Antibody replacements against a Methanocalculus zinc-binding protein

The target is a zinc-binding protein from Methanocalculus, possibly one domain of it: MSYTIITCSGISNTGKLTTRSAALLYQRCAGEIDCCIPATRECEVIDEVLRHTEELLILDGCTDCCALKKIHHLQRRPDHHIIATECGIVKNGMKEPTFSEIEELTAVIQKRIKRG

The starting antibody Fv, numbered sequentially along each chain: VH: EVQLQQSGPELVKPGASVKVSCKASGYIFTSANMYWVKQNHGESLEWIAYIYPIADVAFYNQKFQGKATVTLDKSSSTAFMHLNSLTSEDSAVYYCARDTEDDDFWGQGTLVTVSA VL: QAVVTQESALTTSPGETVTLTCRSSTGAVATRYTVNWVQEKPDHLFSGLIGVNTIRFPGVPARFSGSLTGDKAVLTITGAQTEDEAIYFCALDDGRYIVFGGGTKLTVL

Backbone model:
Amino acid sequence: MSYTIITCSGISNTGKLTTRSAALLYQRCAGEIDCCIPATRECEVIDEVLRHTEELLILDGCTDCCALKKIHHLQRRPDHHIIATECGIVKNGMKEPTFSEIEELTAVIQKRIKRG
Amino acid sequence: EVQLQQSGPELVKPGASVKVSCKASGYIFTSANMYWVKQNHGESLEWIAYIYPIADVAFYNQKFQGKATVTLDKSSSTAFMHLNSLTSEDSAVYYCARDTEDDDFWGQGTLVTVSA
Amino acid sequence: QAVVTQESALTTSPGETVTLTCRSSTGAVATRYTVNWVQEKPDHLFSGLIGVNTIRFPGVPARFSGSLTGDKAVLTITGAQTEDEAIYFCALDDGRYIVFGGGTKLTVL
């Protein structure tokens, strides 16, 4: 199965974390991750990516769920939805995410996509 | 212990509306997703909606758009499904179910009977 | 749009192994769908059995197993018991729609 990851990509530490973790997964799992795109892109661009998407993972930084809400407007139910703050990562202003936080979220995502 | 307790049977007239409730207990309401299913006269099952309580959004089967509306009360851990403009074709048993990748629990069902 | 097909009825005996199948009109099940299996006992008592193709839910007896082959999903009951008499539905989830099969009525005599 191949995945598209759509990230919240906000400016908070947890928003930046979604971008950094998706980029790392794209590099490590090239055969499994076809595309990473921020939810802030235009709806037409995201729709085009979704037409070629087998599996959709939505990665939000916090419970505001900006990425999920964007996809809801496009009427596409995600296959997986992961929220960084629900995985134990603390929202902490606009600080850069730590290497430990990136590895933690990356590990959660890899575990989720390997099920099944 | 996870439980989904649904409201009792409804007898209503054509053209009326009905509100079916589904009260969740034994878990954090926003930590799992839910869906609603229609069982036609003890035979076929039809998916109605899939809900993300954390974001308060629902994705609908196109067949039920305009017919069914799901709302949530997070403070009471309760989901509600509203059916409008009822006809005899809406007479069925309606279920809520909790969805996780590792677990699936169903409510006991709510009989809705539409009779002149 | 997809039609999900199950055997309408099967009969088995206690101790026998029985297999229930689930197919989609859109073709390959293993590559397109996540499959769940649900049991309906008398008085509309629904219980989840198998999720994510093969994962037995808590409390489900080990005699139940789920598997996928390219064009179908299979529920196997190894050593059927009389309490397994029920209707079994598969649900195929492609990320956009969830479609249920018509259900298989299993009789254990």
């Amino acid at each position: 199965m191949s995945y598209t990851i759509i990230t919240c990509s906000g400016i908070s530490n947890t928003g930046k974390l979604t971008t950094r973790s998706a980029a790392l997964l794209y590099q490590r799992c090239a055969g499994e991750i076809d595309c990473c795109i921020p939810a802030t892109r235009e709806c037409e661009v995201i729709d085009e990516v979704l037409r070629h998407t087998e599996e959709l993972l939505i990665l939000d930084g916090c419970t505001d769920c900006c990425a999920l809400k964007k996809i809801h407007h496009l009427q596409r139910r995600p296959d997986h939805h992961i929220i960084a703050t629900e995985c134990g990562i603390v929202k902490n202003g606009m600080k850069e995410p730590t290497f430990s936080e990136i590895e933690e979220l990356t590990a959660v995502i890899q575990k989720r996509i390997k099920r099944g | 212990e996870v439980q989904l307790q649904q409201s009792g049977p409804e007898l209503v007239k054509p053209g009326a509306s009905v509100k079916v409730s589904c009260k969740a207990s034994g878990y954090i309401f926003t930590s799992a997703n839910m869906y609603w299913v229609k069982q036609n006269h003890g035979e076929s099952l039809e998916w109605i909606a899939y809900i993300y309580p954390i974001a308060d959004v629902a994705f609908y089967n196109q067949k039920f758009q305009g017919k069914a509306t799901v709302t949530l009360d997070k403070s009471s851990s309760t989901a509600f499904m509203h059916l409008n403009s009822l006809t005899s074709e809406d007479s069925a048993v309606y279920y809520c179910a909790r969805d996780t990748e590792d677990d699936d629990f169903w409510g006991q069902g709510t009989l809705v009977t539409v009779s002149a | 749009q997809a039609v999900v097909t199950q055997e309408s009825a099967l009969t088995t005996s206690p101790g026998e192994t029985v297999t229930l199948t689930c197919r989609s009109s859109t073709g390959a099940v293993a590559t397109r769908y996540t499959v769940n299996w649900v049991q309906e006992k008398p008085d509309h008592l629904f219980s989840g059995l198998i999720g994510v193709n093969t994962i037995r839910f808590p409390g489900v007896p080990a005699r139940f197993s789920g598997s996928l082959t390219g064009d179908k999903a299979v529920l196997t009951i190894t050593g059927a018991q009389t309490e397994d008499e029920a209707i079994y539905f598969c649900a195929l989830d492609d990320g956009r729609y969830i479609v249920f099969g018509g259900g298989t009525k299993l009789t254990v005599l």

Every structure here, and every gain, loss or neutral effect, is a computational estimate rather than a measurement.

Round 1. VL D93 forms a salt bridge with target R77, and VL G95 grazes target R77 and D79. Does VL D93T+G95N help or harm binding? Prediction: It harms it greatly. No reliable pose emerges. Losing the acidic partner of R77 is a plausible cause, though the two replacements cannot be separated.

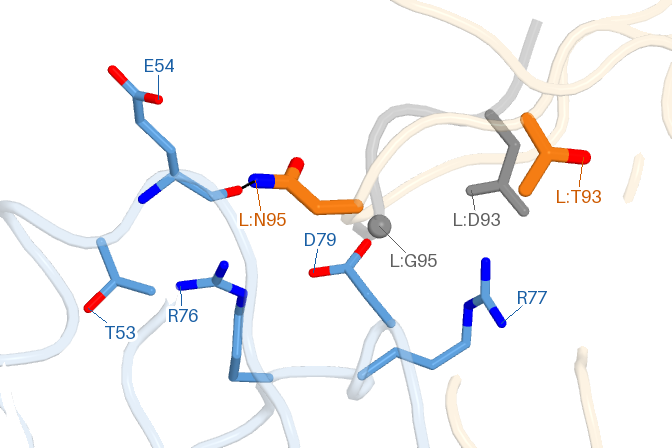
VL D93T+G95N near target R76, R77 and D79, with old side chains gray, new ones orange and target residues blue. Dashes in these pictures mark polar contacts in a single prediction; the text counts only contacts that most of the models share.

Round 2. VH D102, in CDR-H3, makes a salt bridge with target R115. Could VH D102E cost the antibody some grip? Prediction: No, the grip stays about as before. The longer acid has no lasting target contact, which suggests this bridge contributes little. The starting sequence remains the working design.

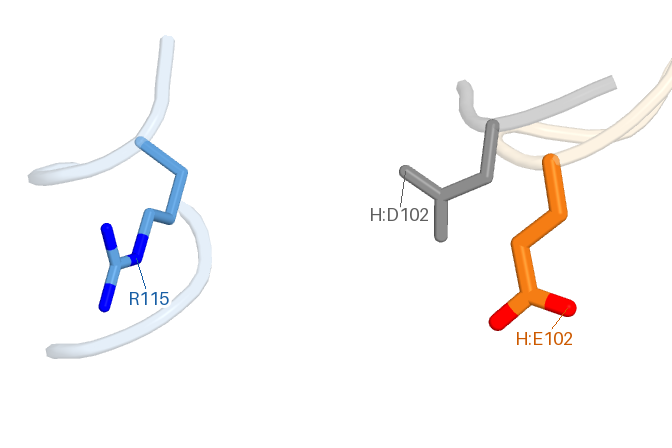
VH D102E beside target R115.

Round 3. VH Y50 rests against target R77, the arginine that pairs with VL D93. Is the effect of VH Y50I + VL D93Q on affinity positive, negative or null? Prediction: Strongly negative. The complex cannot be modelled with confidence. Removing both an aromatic face and a negative charge probably leaves the arginine poorly held.

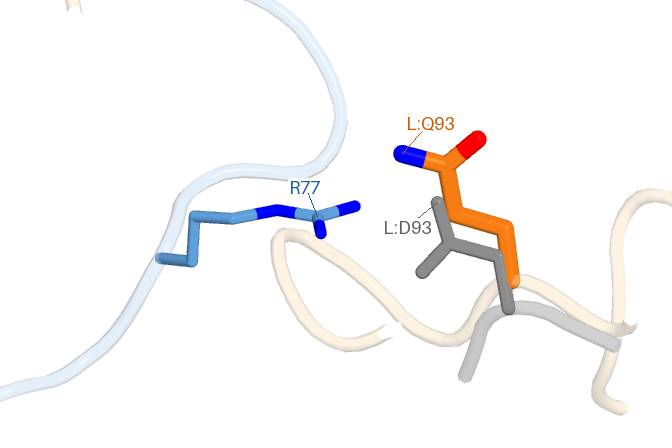
VL D93Q near target R77, with the variant laid onto the earlier pose.

Round 4. VL G95, in CDR-L3, only brushes target R77 and D79. Does VL G95H hurt binding? Prediction: No, binding is essentially unchanged. Histidine settles against D79, so there seems to be room for a side chain, but this contact earns nothing and the replacement is not kept.

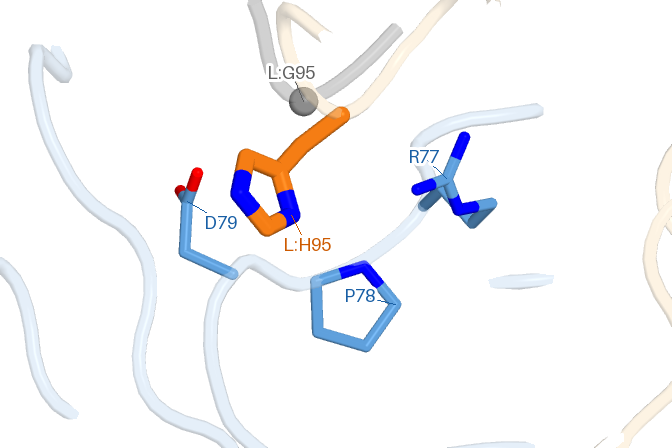
VL G95H beside target R77, P78 and D79.

Round 5. VH A58, in CDR-H2, hydrogen-bonds to target H72 through its backbone. Does VH A58I make a better or a worse binder? Prediction: A better binder, and it becomes the working design. The backbone bond persists, while VH Y52 loses touch with target R77. The contacts do not explain the gain; a β-branched side chain may steady the local backbone.

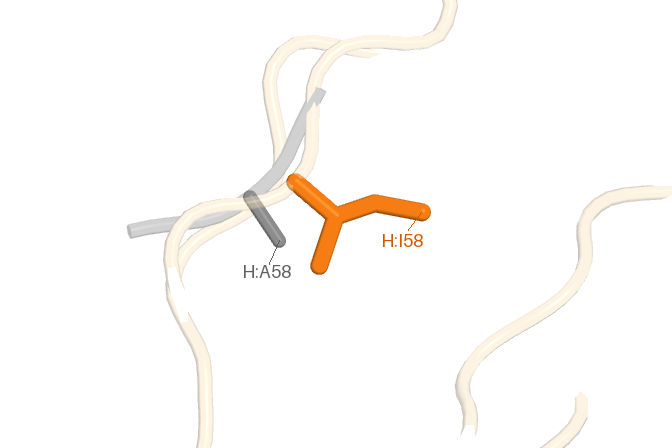
VH A58I, with no target residue close enough to be drawn.

Round 6. VH Y50 lies against target R77, which VL Y97 scarcely reaches. Does VH Y50W + VL Y97W help or harm binding? Prediction: It harms it. VH W50 still meets R77, but VL W97 has no stable target contact. VH W47 now touches R77 too, and VH F59 reaches target P78. The bulkier rings may distort the pocket around the arginine despite these added contacts.

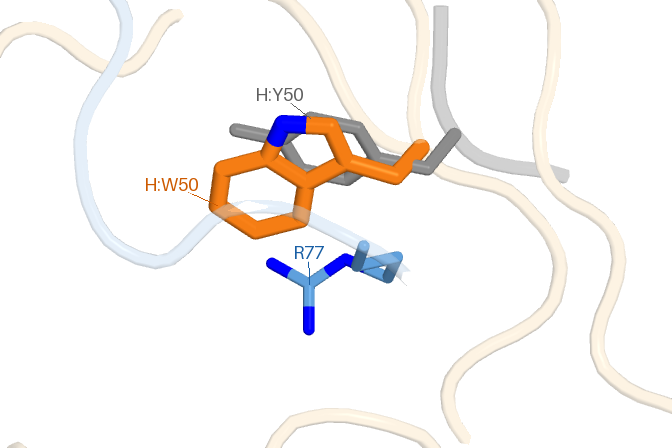
VH Y50W beside target R77.

Round 7. VH I58 has its backbone bond to target H72, while VH E101 now hydrogen-bonds to target H80 and pairs with target R112. Could VH I58A+E101D cost some grip? Prediction: Yes, the grip loosens. A58 keeps the backbone bond, but D101 only skims target R112 and R115. Aspartate may be too short, although undoing round 5 could account for the loss by itself.

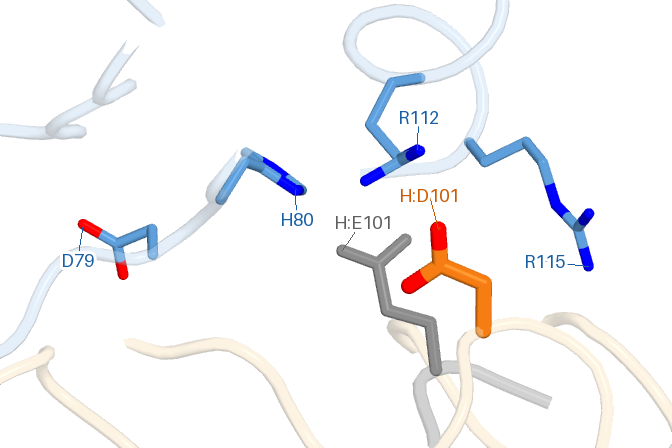
VH E101D near target D79, H80, R112 and R115.

Round 8. VL D93 holds its salt bridge to target R77. Is the effect of VL D93E on affinity positive, negative or null? Prediction: Negative. The bridge survives, and VH F59 and VL I55 gain contacts with target P78 and R115 respectively, but VL I98 loses R77. The extra methylene probably nudges the arginine out of its best position, so charge alone seems insufficient.

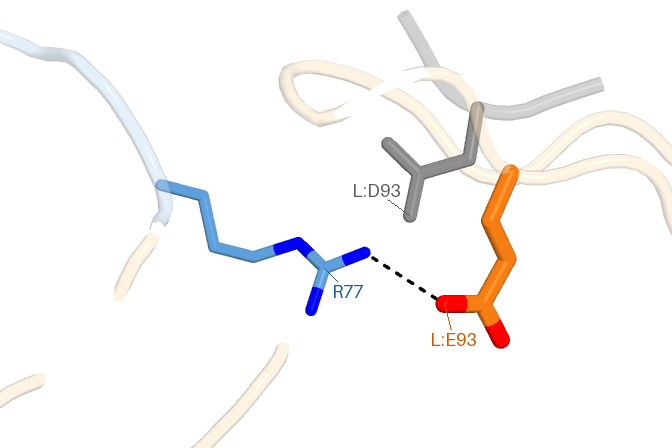
VL D93E beside target R77.

Round 9. In CDR-H2, VH I54 touches target T63, I83 and E86, and VH F59 lies against target H72, R76 and R77. Does VH I54L+F59Y hurt binding? Prediction: Yes, it hurts badly. Yet L54 keeps the same partners, Y59 adds target Q75 and a hydrogen bond to the R76 backbone, and VH Y52 regains R77. These contacts do not account for the drop, and either replacement could be responsible.

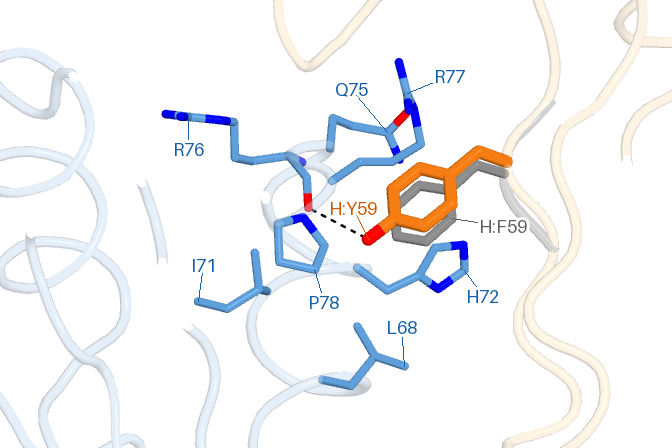
VH F59Y among target H72, Q75, R76, R77 and their neighbors.

Round 10. VL D93 supplies a negative charge opposite target R77. Does VL D93N make a better or a worse binder? Prediction: A worse binder. Asparagine, similar in size but neutral, offers R77 a hydrogen bond in place of the salt bridge. The side contacts gained in round 8 reappear without compensating. Together, the two rounds suggest that both the charge and the length of aspartate matter.

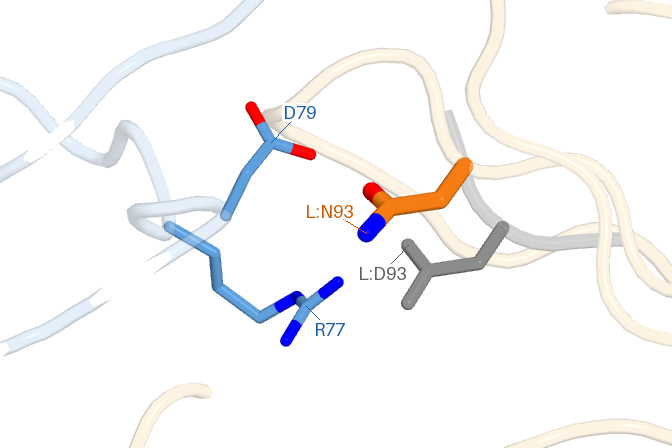
VL D93N near target R77 and D79.

Round 11. VH Y52 covers target L68 and P78, and VH F59 meets target H72, R76 and R77. Does VH Y52D+F59Y help or harm binding? Prediction: It harms it severely. The pose shifts: D52 pairs with target R20, Y59 touches target G10 and I11 and bonds to the S9 backbone, and VH I54 leaves its patch. A charged residue facing leucine and proline may make the original site unattractive, though its effect is not isolated.

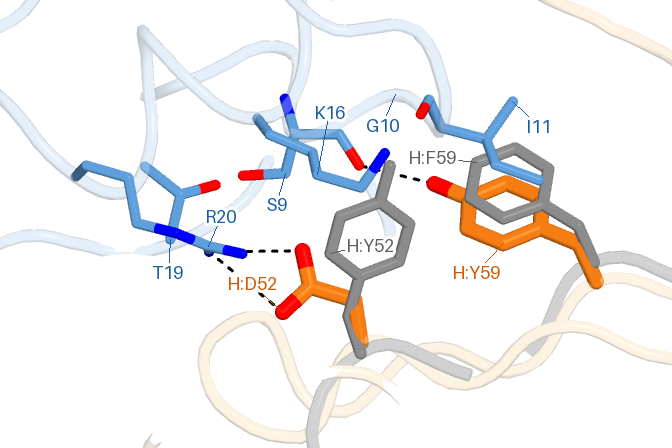
VH Y52D+F59Y near target S9, G10, I11 and R20, with the old binder laid onto the new pose.

Round 12. VH M34, in CDR-H1, has no regular target contact, and VL G95 now shares a backbone-to-backbone hydrogen bond with target R77. Could VH M34L + VL G95Y cost some grip? Prediction: No, the grip tightens, and both join the working design. Y95 keeps that bond and spreads along the target loop from R76 to D79, while VH Y52 regains R77. Wider loop coverage may help, but L34, still without a target contact, could contribute from within the antibody.

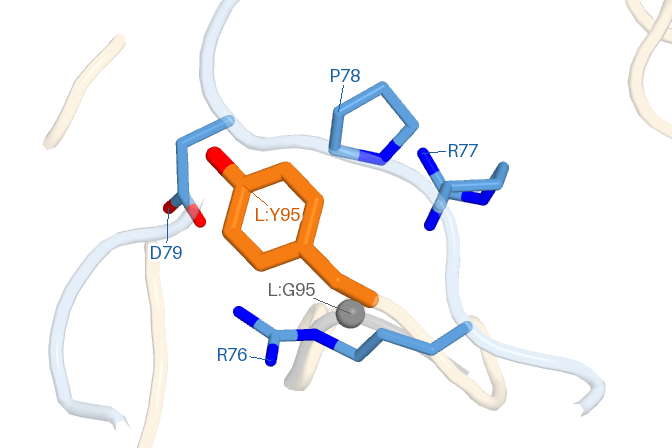
VL G95Y along target R76, R77, P78 and D79.

Round 13. VL N53, in CDR-L2, makes no lasting target contact, while VL Y95 lines target R76 to D79 and bonds to the R77 backbone. Is the effect of VL N53D+Y95K on affinity positive, negative or null? Prediction: Positive, and both are carried forward. K95 retains the backbone bond and touches R76, R77 and D79, despite bringing its charge near R77. D53 has no steady partner. Lysine may suit the acidic D79, though no salt bridge appears and this round cannot divide the credit.

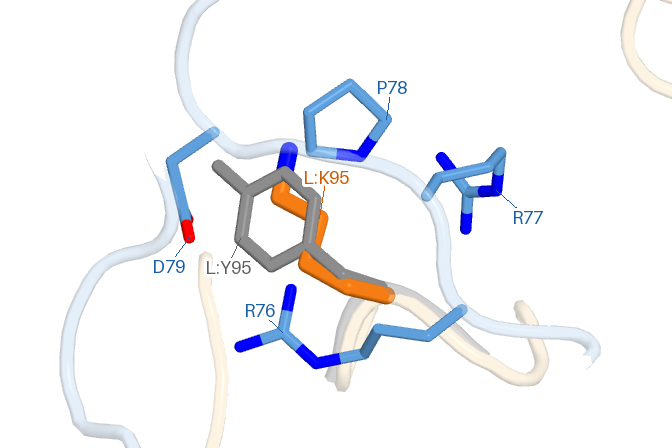
VL Y95K beside target R76, R77, P78 and D79.

Round 14. VH Y52 touches target L68, R77 and P78. VL R96 hydrogen-bonds to the backbone of target L74 and leans on target R76, despite their like charges. Does VH Y52L + VL R96L hurt binding? Prediction: Yes, it hurts. L52 just grazes target L68 and H81, and L96 keeps only the R76 contact, which VL K95 loses. A new backbone bond from VH Y60 to target Q75 apparently cannot offset the lost ring packing and L74 bond.

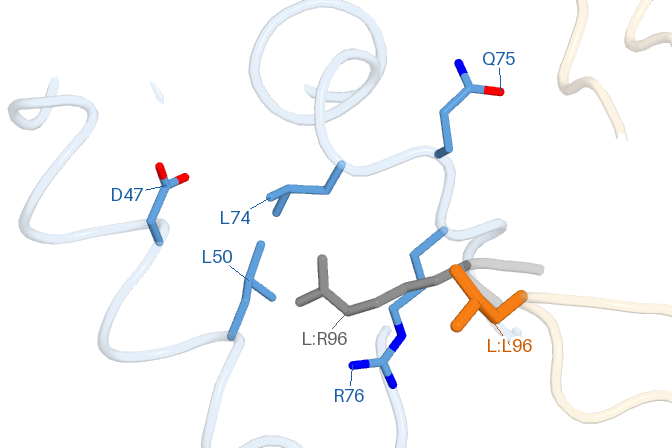
VL R96L near target L74, Q75 and R76.

Round 15. VL K95 contacts target R76, R77 and D79 and bonds to the R77 backbone. Does VL K95Y alone make a better or a worse binder? Prediction: A worse binder. Tyrosine keeps those contacts and adds target P78, so coverage alone does not decide the matter. With VL D53 present, lysine is preferred, perhaps for its flexibility or its charge near D79.

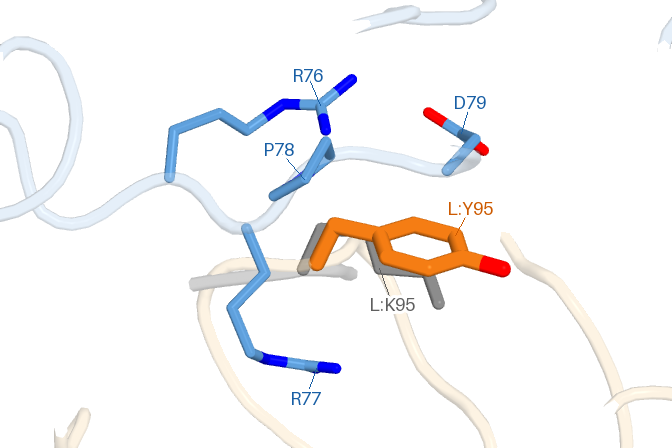
VL K95Y beside target R76, R77, P78 and D79.

Round 16. VH F59 rests on target H72 and Q75 to R77, while VL R96 touches target R76 and bonds to the target L74 backbone. Does VH F59Y + VL R96D help or harm binding? Prediction: It harms it greatly. Y59 bonds to the R76 backbone, but D96 hardly reaches Q75 and forms no salt bridge. VL K95 loses R76, and VL I98 loses R77. Arginine's reach may matter more than its charge clash, although F59Y is also suspect.

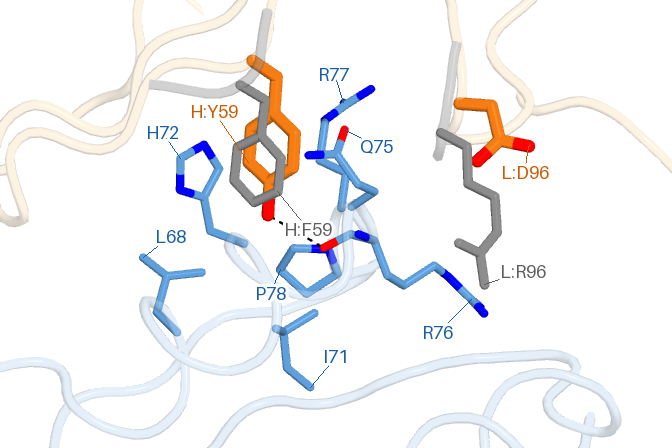
VH F59Y + VL R96D near target H72, Q75, R76 and R77.

The best design comes from round 13 and carries VH M34L+A58I and VL N53D+G95K. It has a confidently modelled interface and is predicted to bind far better than the start: VH: EVQLQQSGPELVKPGASVKVSCKASGYIFTSANLYWVKQNHGESLEWIAYIYPIADVIFYNQKFQGKATVTLDKSSSTAFMHLNSLTSEDSAVYYCARDTEDDDFWGQGTLVTVSA VL: QAVVTQESALTTSPGETVTLTCRSSTGAVATRYTVNWVQEKPDHLFSGLIGVDTIRFPGVPARFSGSLTGDKAVLTITGAQTEDEAIYFCALDDKRYIVFGGGTKLTVL

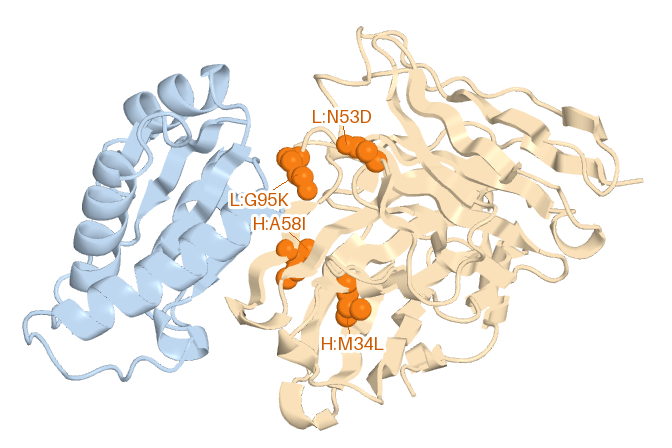
The final complex, with the target pale blue, the binder pale orange and side chains that differ from the start as orange spheres.

What does this target want from a binder? The predictions favor a snug pocket for target R77, with a short acid at VL D93 and packing from VH Y50, VH F59 and VL I98. Along the same target loop, they favor lysine over tyrosine at VL 95 and the long hydrogen-bond donor VL R96. The best model also places aromatic VH Y52 on target L68 and P78, nonpolar VH I54, A55 and V57 on the adjoining surface, and acidic VH E101 by target R115. Isoleucine is favored over alanine at VH 58, while the salt bridge from VH D102 appears dispensable.

The predictions argue against lengthening or neutralizing VL D93. Replacing VH Y50, VH Y52 or VL R96 also looks risky, as does VH F59Y, present in three large losses, though all these were tried only in pairs. Extra contacts alone do not signal stronger predicted binding.